# Side-chain swaps in an antibody against a bacterial nucleotidyl transferase domain protein

The target was a bacterial polymerase nucleotidyl transferase domain-containing protein.

Target sequence: MNKKVEIKQIAELIKEKLLINSIFLFGSYAYGNPDSDSDIDLCVVTNDEKRKLDIIREIRKLVMPFIKEPLDLLVYKVDEFNSRAAIKSTLEYKIKNEGILL

Starting antibody Fv, numbered sequentially along each chain: VH: EVKLLESGGGLVKPGGSLKLSCTASGITFAVVDMSWVRQIPEKRLEWVASIETNGETNYPDSVAGRFTISRDNVRNILYLQMSSLRSEDTALYYCARGFFLTYWGQGTLVTVSS VL: DIVMTQAAFSNPVTLGTSASISCRSTKSLVASNGNTFLYWYLQKPGQSPQLLIYQLSYRASGVPNRFSSSGSGTDFTLRISRVEAEDVGVYYCAQAVDESRTFGGGTKLEIK

Predicted starting complex, target first:
Amino acid sequence: MNKKVEIKQIAELIKEKLLINSIFLFGSYAYGNPDSDSDIDLCVVTNDEKRKLDIIREIRKLVMPFIKEPLDLLVYKVDEFNSRAAIKSTLEYKIKNEGILL
Amino acid sequence: EVKLLESGGGLVKPGGSLKLSCTASGITFAVVDMSWVRQIPEKRLEWVASIETNGETNYPDSVAGRFTISRDNVRNILYLQMSSLRSEDTALYYCARGFFLTYWGQGTLVTVSS
Amino acid sequence: DIVMTQAAFSNPVTLGTSASISCRSTKSLVASNGNTFLYWYLQKPGQSPQLLIYQLSYRASGVPNRFSSSGSGTDFTLRISRVEAEDVGVYYCAQAVDESRTFGGGTKLEIK
């Protein structure tokens, strides 16, 4: 079955319910050869004014019925992400430049 | 409030070309997948093109090689370039937002007839 | 290619009673994560299609709970309890198991 389509459908749910700037897939599903134990790694960049922890909880509640893999979820405000992604040594730089934009 | 407005439809002869546009407002256009879906008025729906946020495109065999979907994320415009048009391409063409096709425009009519 | 099949007309219903609309696919719509990628759309007279149900049984935003959908991997039913005049239109099922989308032929809901 097409795992890309499954991940795209999860991203669409998030985009429908929250004010999203971008969502990236990173980690093994983006760069490598995932196996049955691999996390789904998502980086959500948002304009939403809610606290990041509240946004994380909202996303997990929303997607939990649709995901069987563990979800590794990073949430950033737009300015925070852009500042960190400008620095080559950061995870955010790798996500922005090598991740899959969903 | 999401609004999608198609334009560029009209009468064209077989073998001709036409470029459709869809303007989008009320969404962050660059973060969503977009699609074109066509319909013989109030009859069958047929998906004809999709473009993902990362620029990847998909087409059914019925239009592959003849239709090209593209997007301008600065102006929030979705396009469908149609070439080698046939009478069976006559339809109302909708743009639709998202992988679930959550929001649809009102459509623009393309008529292919000699 | 996955073919989606619907009857062109529902059994006519009286306002306030229930209606059921069937849809069948030639292949299973169940993904490896157990989700069923079946979708329902309503096209009211003179309007564009609107999403009603996504992933088999989840209602889109603003859709009343009198709409419900269930099914197996290949046989699906949309049920409308307490049918109202505004429910008149053509109901389409669709699949999105891969990057393609395929629609059923549509079922017109008829009121007695």
């Amino acid at each position: 079955m097409n795992k890309k389509v499954e991940i795209k459908q999860i991203a669409e749910l998030i985009k429908e319910k929250l004010l999203i700037n971008s969502i990236f897939l990173f980690g093994s599903y983006a760069y490598g050869n995932p196996d049955s134990d691999s996390d789904i790694d998502l980086c959500v960049v948002t304009n939403d004014e809610k606290r990041k922890l509240d946004i994380i909880r909202e996303i997990r509640k929303l997607v939990m019925p649709f995901i069987k893999e563990p979800l590794d979820l990073l949430v950033y405000k737009v300015d925070e992400f852009n500042s960190r992604a400008a620095i080559k040594s950061t995870l955010e730089y790798k996500i922005k430049n090598e991740g899959i934009l969903l | 409030e999401v609004k999608l407005l198609e334009s560029g439809g009209g009468l064209v002869k077989p073998g001709g070309s036409l470029k459709l546009s869809c303007t989008a407002s009320g969404i962050t256009f660059a973060v969503v997948d977009m699609s074109w879906v066509r319909q013989i008025p109030e009859k069958r729906l047929e998906w004809v093109a999709s473009i993902e946020t990362n620029g990847e495109t998909n087409y059914p065999d019925s239009v592959a090689g003849r239709f090209t979907i593209s997007r301008d994320n600065v102006r929030n415009i979705l396009y469908l370039q149609m070439s080698s048009l046939r009478s069976e391409d006559t339809a109302l063409y909708y743009c639709a937002r998202g992988f679930f096709l959550t929001y649809w425009g009102q459509g623009t009519l393309v008529t292919v007839s000699s | 290619d996955i073919v989606m099949t619907q009857a062109a007309f529902s059994n006519p219903v009286t306002l306030g009673t229930s209606a059921s609309i069937s849809c069948r696919s030639t292949k299973s719509l169940v993904a490896s994560n157990g989700n069923t990628f079946l979708y329902w759309y309503l096209q009211k007279p003179g309007q564009s299609p609107q999403l009603l149900i996504y992933q088999l049984s989840y209602r889109a935003s603003g859709v009343p709970n009198r709409f419900s959908s269930s099914g197996s991997g290949t046989d699906f039913t949309l049920r409308i309890s307490r049918v109202e005049a505004e429910d008149v239109g053509v109901y389409y099922c669709a699949q999105a198991v891969d990057e393609s989308r395929t629609f059923g032929g549509g079922t017109k809901l008829e009121i007695k």

All structures and binding changes described here are computational predictions, not experimental observations.

1. Heavy-chain E56D and light-chain F37V together left predicted affinity about the same. In CDR-H2, the shorter acid kept the salt bridge to target K4. In CDR-L1, phenylalanine had rested against target V5, E6 and Q9, whereas valine reached only Q9. The pair was tolerated but offered no advantage, so the starting design remained the current lead.

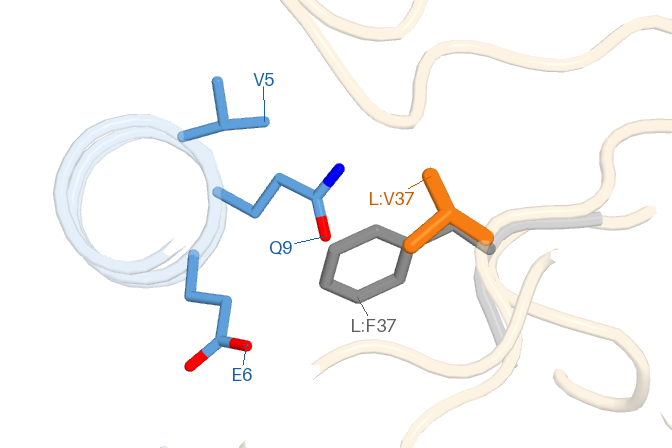
Light-chain F37V beside target V5, E6 and Q9, with the old side chain in gray, the new one in orange and target residues in blue. Each close-up shows one of several predicted models, with close polar atoms joined by dashes; only those that persist from model to model count as bonds in the text.

2. Light-chain N33D was predicted to weaken binding greatly. This CDR-L1 asparagine had hydrogen-bonded to target E6 and to the backbone of target F66. Aspartate has nearly the same shape, but it made neither bond and put a negative charge beside E6. Repulsion probably compounded the loss of the amide's hydrogen-bond donor.

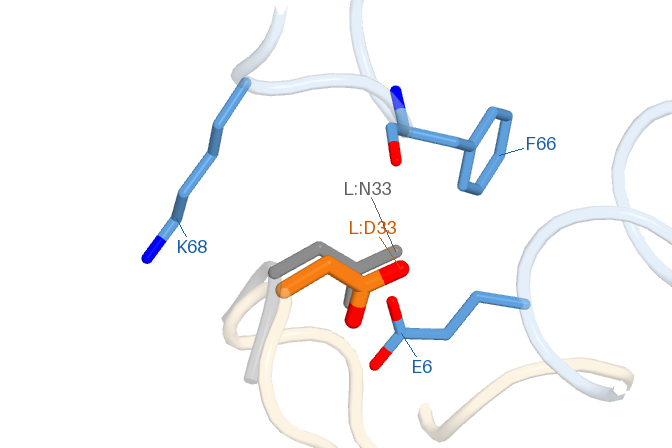
Light-chain N33D near target E6, F66 and K68.

3. The heavy-chain swap T102N was expected to make little difference. Asparagine preserved this CDR-H3 position's hydrogen bond to target E16, though it lost threonine's close packing there. Light-chain N33 also lost its bond to target E6, which suggested that this bond alone was dispensable.

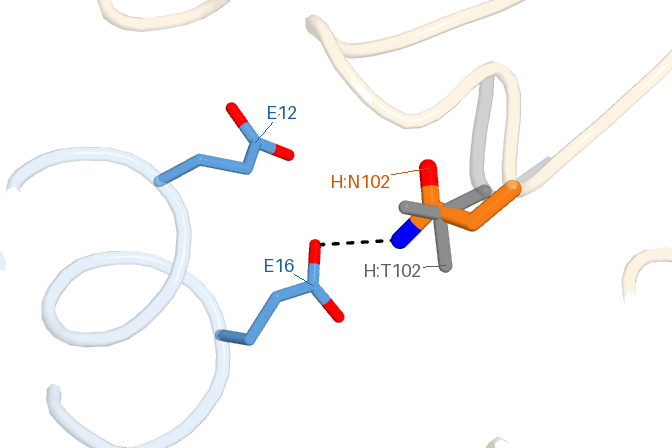
Heavy-chain T102N near target E12 and E16.

4. With heavy-chain T53W, predicted affinity was far lower. The CDR-H2 threonine had nestled against target L101 and L102 and hydrogen-bonded to the L102 backbone. The variant could not be placed reliably on the target, so its contacts were unknown. Tryptophan may simply have been too large for a site suited to a small hydroxyl side chain.

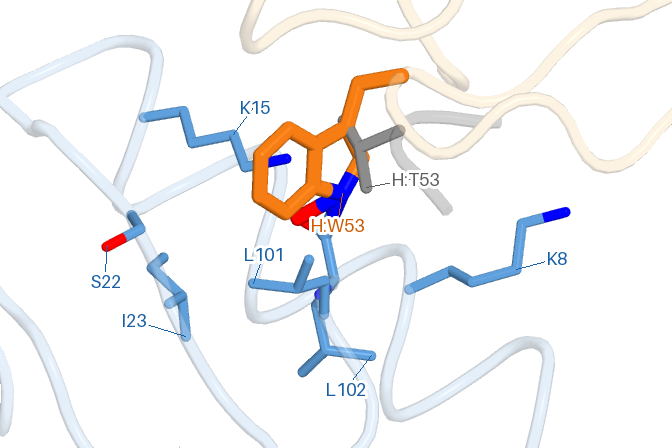
Heavy-chain T53W among target residues including K15, L101 and L102.

5. Combining light-chain N33I and Y58R was expected to hurt. Isoleucine lay against target F66, I67 and K68, but its hydrocarbon side chain could not replace the hydrogen bonds to target E6 and the F66 backbone. In CDR-L2, arginine contacted F66 as tyrosine had, while heavy-chain T102 lost its bond to target E16. The missing polar contacts offered a plausible explanation, although neither swap was tested alone.

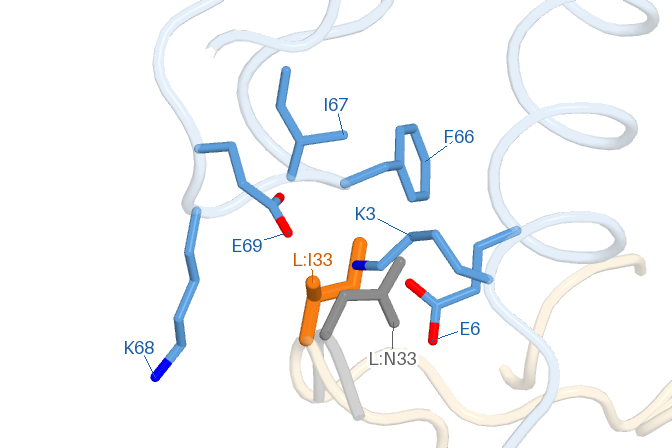
Light-chain N33I near target E6, F66, I67 and K68.

6. Heavy-chain F100D was predicted to weaken binding severely. The CDR-H3 ring had lain against Q9 and E12 on a target helix. No dependable binding arrangement emerged for the variant, but aspartate would both remove a broad packing surface and bring a like charge toward E12.

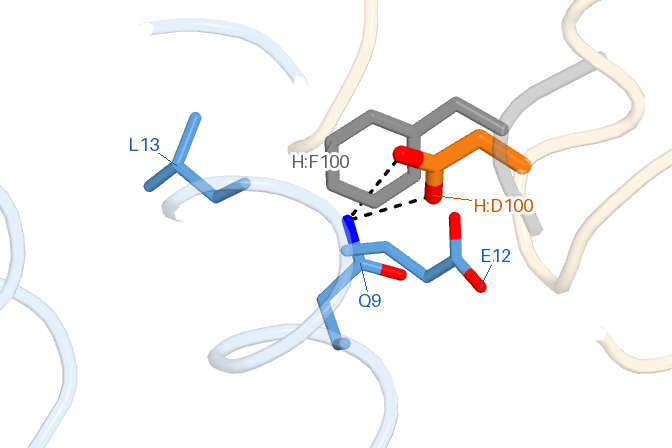
Heavy-chain F100D beside target Q9, E12 and L13.

7. The variant carrying heavy-chain N54W and G98N had much lower predicted affinity. In CDR-H2, asparagine had only grazed target I100 and L101, and tryptophan settled against L101. In CDR-H3, glycine's faint contact with target E12 became close packing and a hydrogen bond. However, heavy-chain T53 lost its hold on target L102, and heavy-chain F99 lost contact with target V5. The added bulk of one or both swaps probably displaced these neighbors.

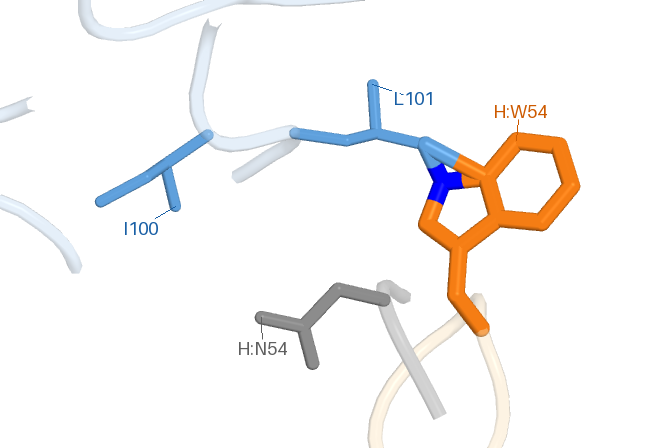
Heavy-chain N54W next to target I100 and L101.

8. Heavy-chain T102R left predicted binding essentially unchanged. Arginine replaced threonine's hydrogen bond and packing at target E16 with a salt bridge. Threonine, asparagine and arginine had now performed alike, suggesting that a polar partner for E16 was sufficient and a positive charge added little.

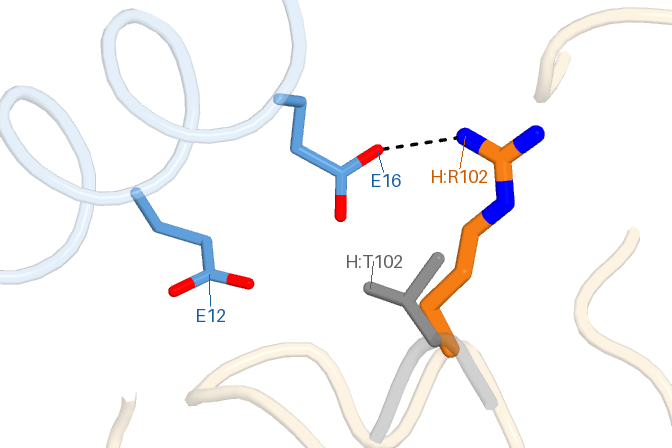
Heavy-chain T102R near target E12 and E16.

9. Together, heavy-chain D33S and light-chain A31V were expected neither to help nor to hurt. Serine gave up the CDR-H1 salt bridge to target K8 and only brushed target E12, while the CDR-L1 valine touched target E6 as alanine had. Light-chain E99 gained a bridge to K8, perhaps compensating, although heavy-chain E52 lost its bridge to target K4. None of the swaps so far was kept.

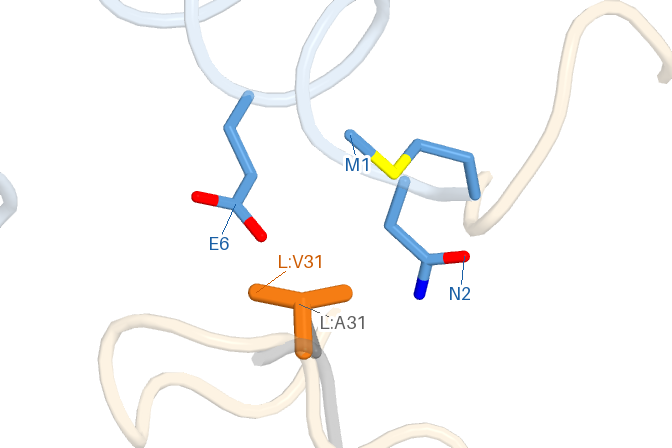
Light-chain A31V near target M1, N2 and E6.

10. Heavy-chain V31T and D33E, both in CDR-H1, were predicted to strengthen binding. Threonine retained valine's backbone hydrogen bond to target K15 and its contact with target N21, and glutamate retained the salt bridge to target K8. The new contacts appeared elsewhere: light-chain S32 bonded to target K3, and light-chain E99 paired with K8. The longer acid or the more polar threonine may have let the antibody sit better, but their contributions could not be separated. This variant became the current lead.

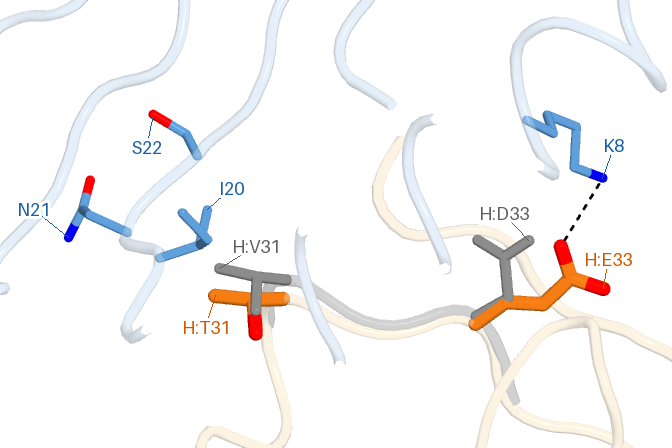
Heavy-chain V31T and D33E with target K8, I20, N21 and S22.

11. Pairing heavy-chain F99H with light-chain Y58F was expected to hurt badly. The heavy-chain phenylalanine had spanned target V5, K8, Q9 and E12. Histidine kept the backbone bond to E12 and added a hydrogen bond to Q9, but no longer covered V5 or K8. Light-chain F58 still met target F66, while light-chain S32 lost its bond to target K3. Reduced nonpolar coverage of the helix was a likely cause, though the loss of tyrosine's hydroxyl could not be excluded.

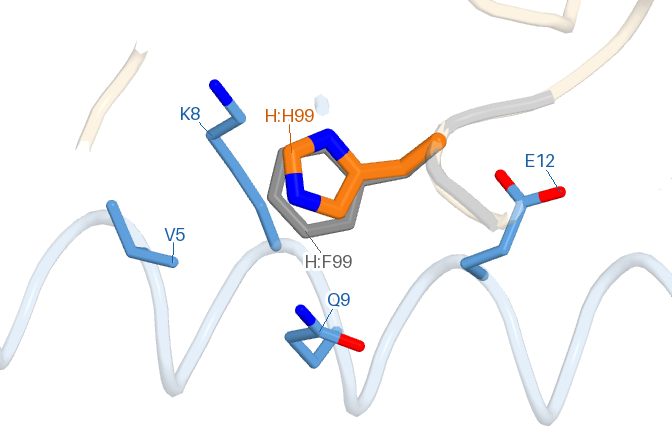
Heavy-chain F99H against target V5, K8, Q9 and E12.

12. Predicted affinity was lower with light-chain N33Q. The longer amide left target E6 and the F66 backbone, bonding instead to target E69 and the K68 backbone. Heavy-chain E52 also lost its packing against target K8, and light-chain S32 its bond to target K3. Asparagine's length therefore seemed to matter along with its chemistry, since every replacement tried had forfeited the bond to F66.

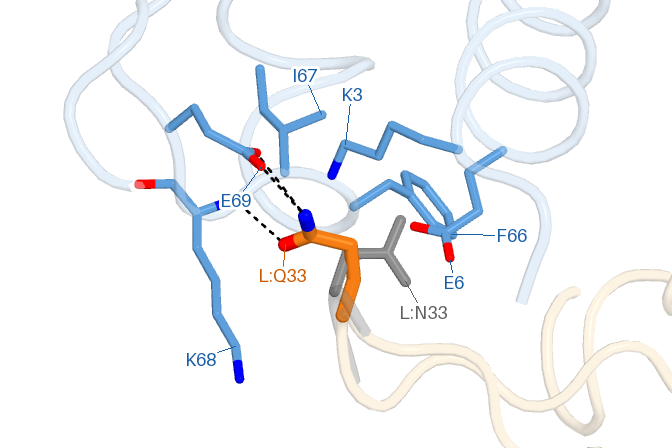
Light-chain N33Q near target E6, F66, K68 and E69.

13. The light-chain swap V97I was expected to help. This CDR-L3 valine had rested on target M1, whereas isoleucine made only glancing contact with target N2 and V5. Around target Q9, light-chain N35 gained a hydrogen bond and light-chain Q55 gained packing, while light-chain Y39 and Q55 lost their hydrogen bonds. Light-chain E99 drew against target K4. These mixed changes did not clearly explain the gain, but the swap was carried into the current lead.

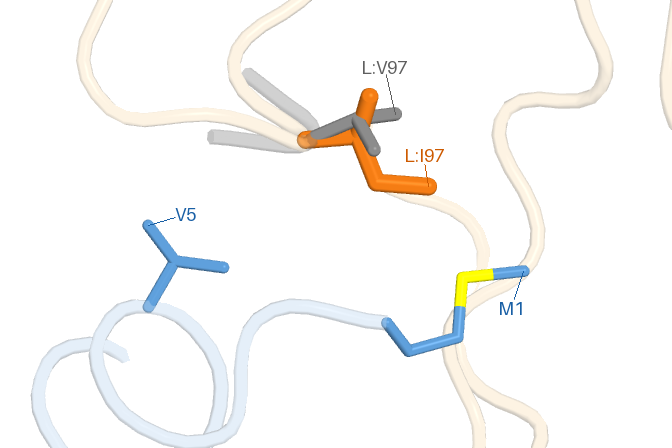
Light-chain V97I near target M1 and V5.

14. Light-chain N35Q produced no appreciable change in predicted affinity, and the current lead stood. Glutamine stayed against target F66 but lost the CDR-L1 asparagine's hydrogen bonds to target Q9 and the F66 backbone. Unlike light-chain position 33, this site accepted a longer amide, so those bonds apparently contributed little overall.

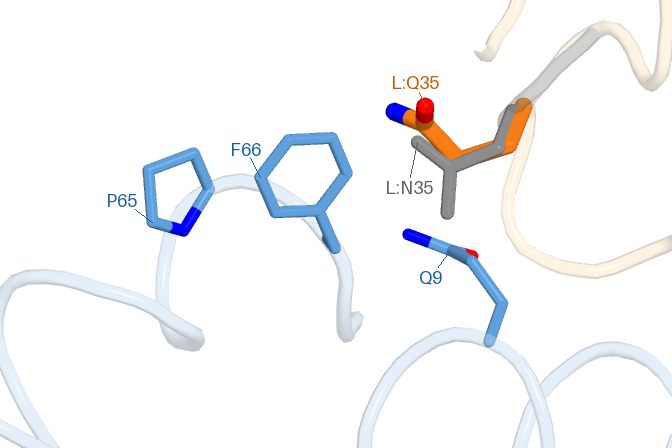
Light-chain N35Q beside target Q9, P65 and F66.

15. Heavy-chain F99M with light-chain N35W was predicted to weaken binding sharply. Methionine kept phenylalanine's contacts with target V5, K8, Q9 and E12. Tryptophan lay against target P65 and F66, trading asparagine's hydrogen bonds for one to the P65 backbone, while light-chain Y39 and Q55 regained their bonds to Q9. The contacts alone did not account for the drop. Flexible methionine may have packed less well than a ring, or tryptophan may have crowded its site.

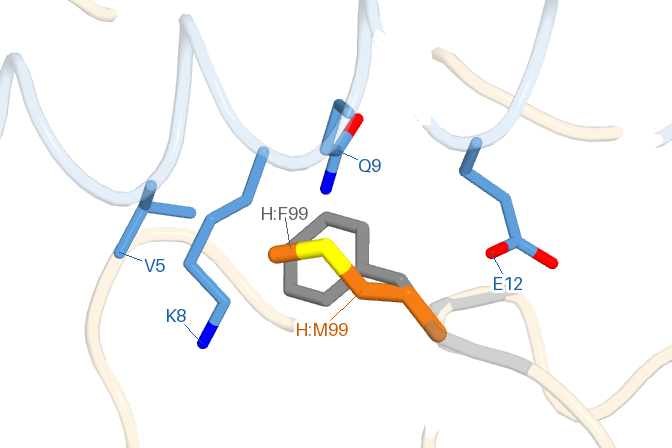
Heavy-chain F99M against target V5, K8, Q9 and E12.

16. With heavy-chain V32Y, predicted affinity was higher. The CDR-H1 valine had scarcely reached target K15, whereas tyrosine lay against it and hydrogen-bonded to its backbone. An aromatic ring suits lysine's long hydrocarbon stem, and here the extra size apparently filled available space without costing other contacts. The swap was kept.

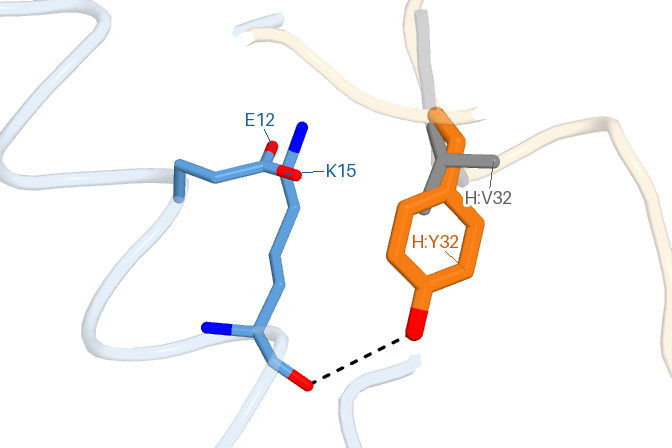
Heavy-chain V32Y beside target E12 and K15.

This last variant was the best overall, carrying heavy-chain V31T, V32Y and D33E and light-chain V97I. Its interface was modelled with confidence, and its predicted affinity was far higher than that of the starting design.

Final sequence: VH: EVKLLESGGGLVKPGGSLKLSCTASGITFATYEMSWVRQIPEKRLEWVASIETNGETNYPDSVAGRFTISRDNVRNILYLQMSSLRSEDTALYYCARGFFLTYWGQGTLVTVSS VL: DIVMTQAAFSNPVTLGTSASISCRSTKSLVASNGNTFLYWYLQKPGQSPQLLIYQLSYRASGVPNRFSSSGSGTDFTLRISRVEAEDVGVYYCAQAIDESRTFGGGTKLEIK

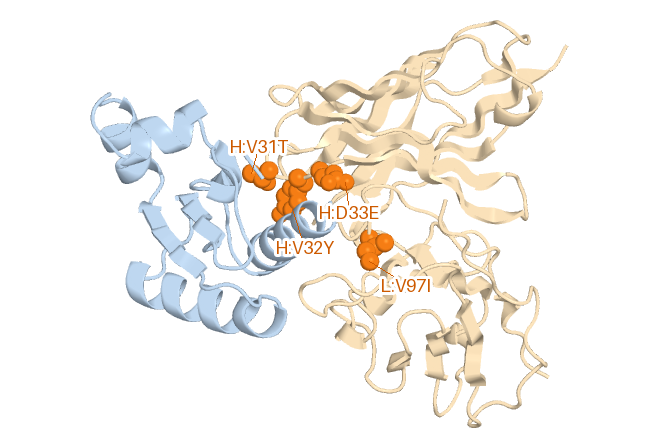
The whole final complex, with the target in pale blue, the antibody in pale orange and side chains that differ from the start as orange spheres.

The predictions favored a binder that covered the target helix from V5 to L13 with phenylalanines at heavy-chain 99 and 100, though position 99 was changed only in paired swaps. On one flank, they favored asparagine at light-chain 33, facing target E6 and the F66 backbone. On the other, they favored a small threonine at heavy-chain 53 against target L101 and L102, and tyrosine at heavy-chain 32 against target K15. Acids at heavy-chain 33, 52 and 56 and light-chain 99 complemented target K4 and K8, with some latitude, and several polar side chains served equally well opposite target E16. Isoleucine was preferred to valine at light-chain 97, as was the threonine and glutamate pair at heavy-chain 31 and 33. The predictions disfavored acids at light-chain 33 or heavy-chain 100, near target E6 and E12, bulk at heavy-chain 53, and new contacts gained at the expense of these anchoring ones.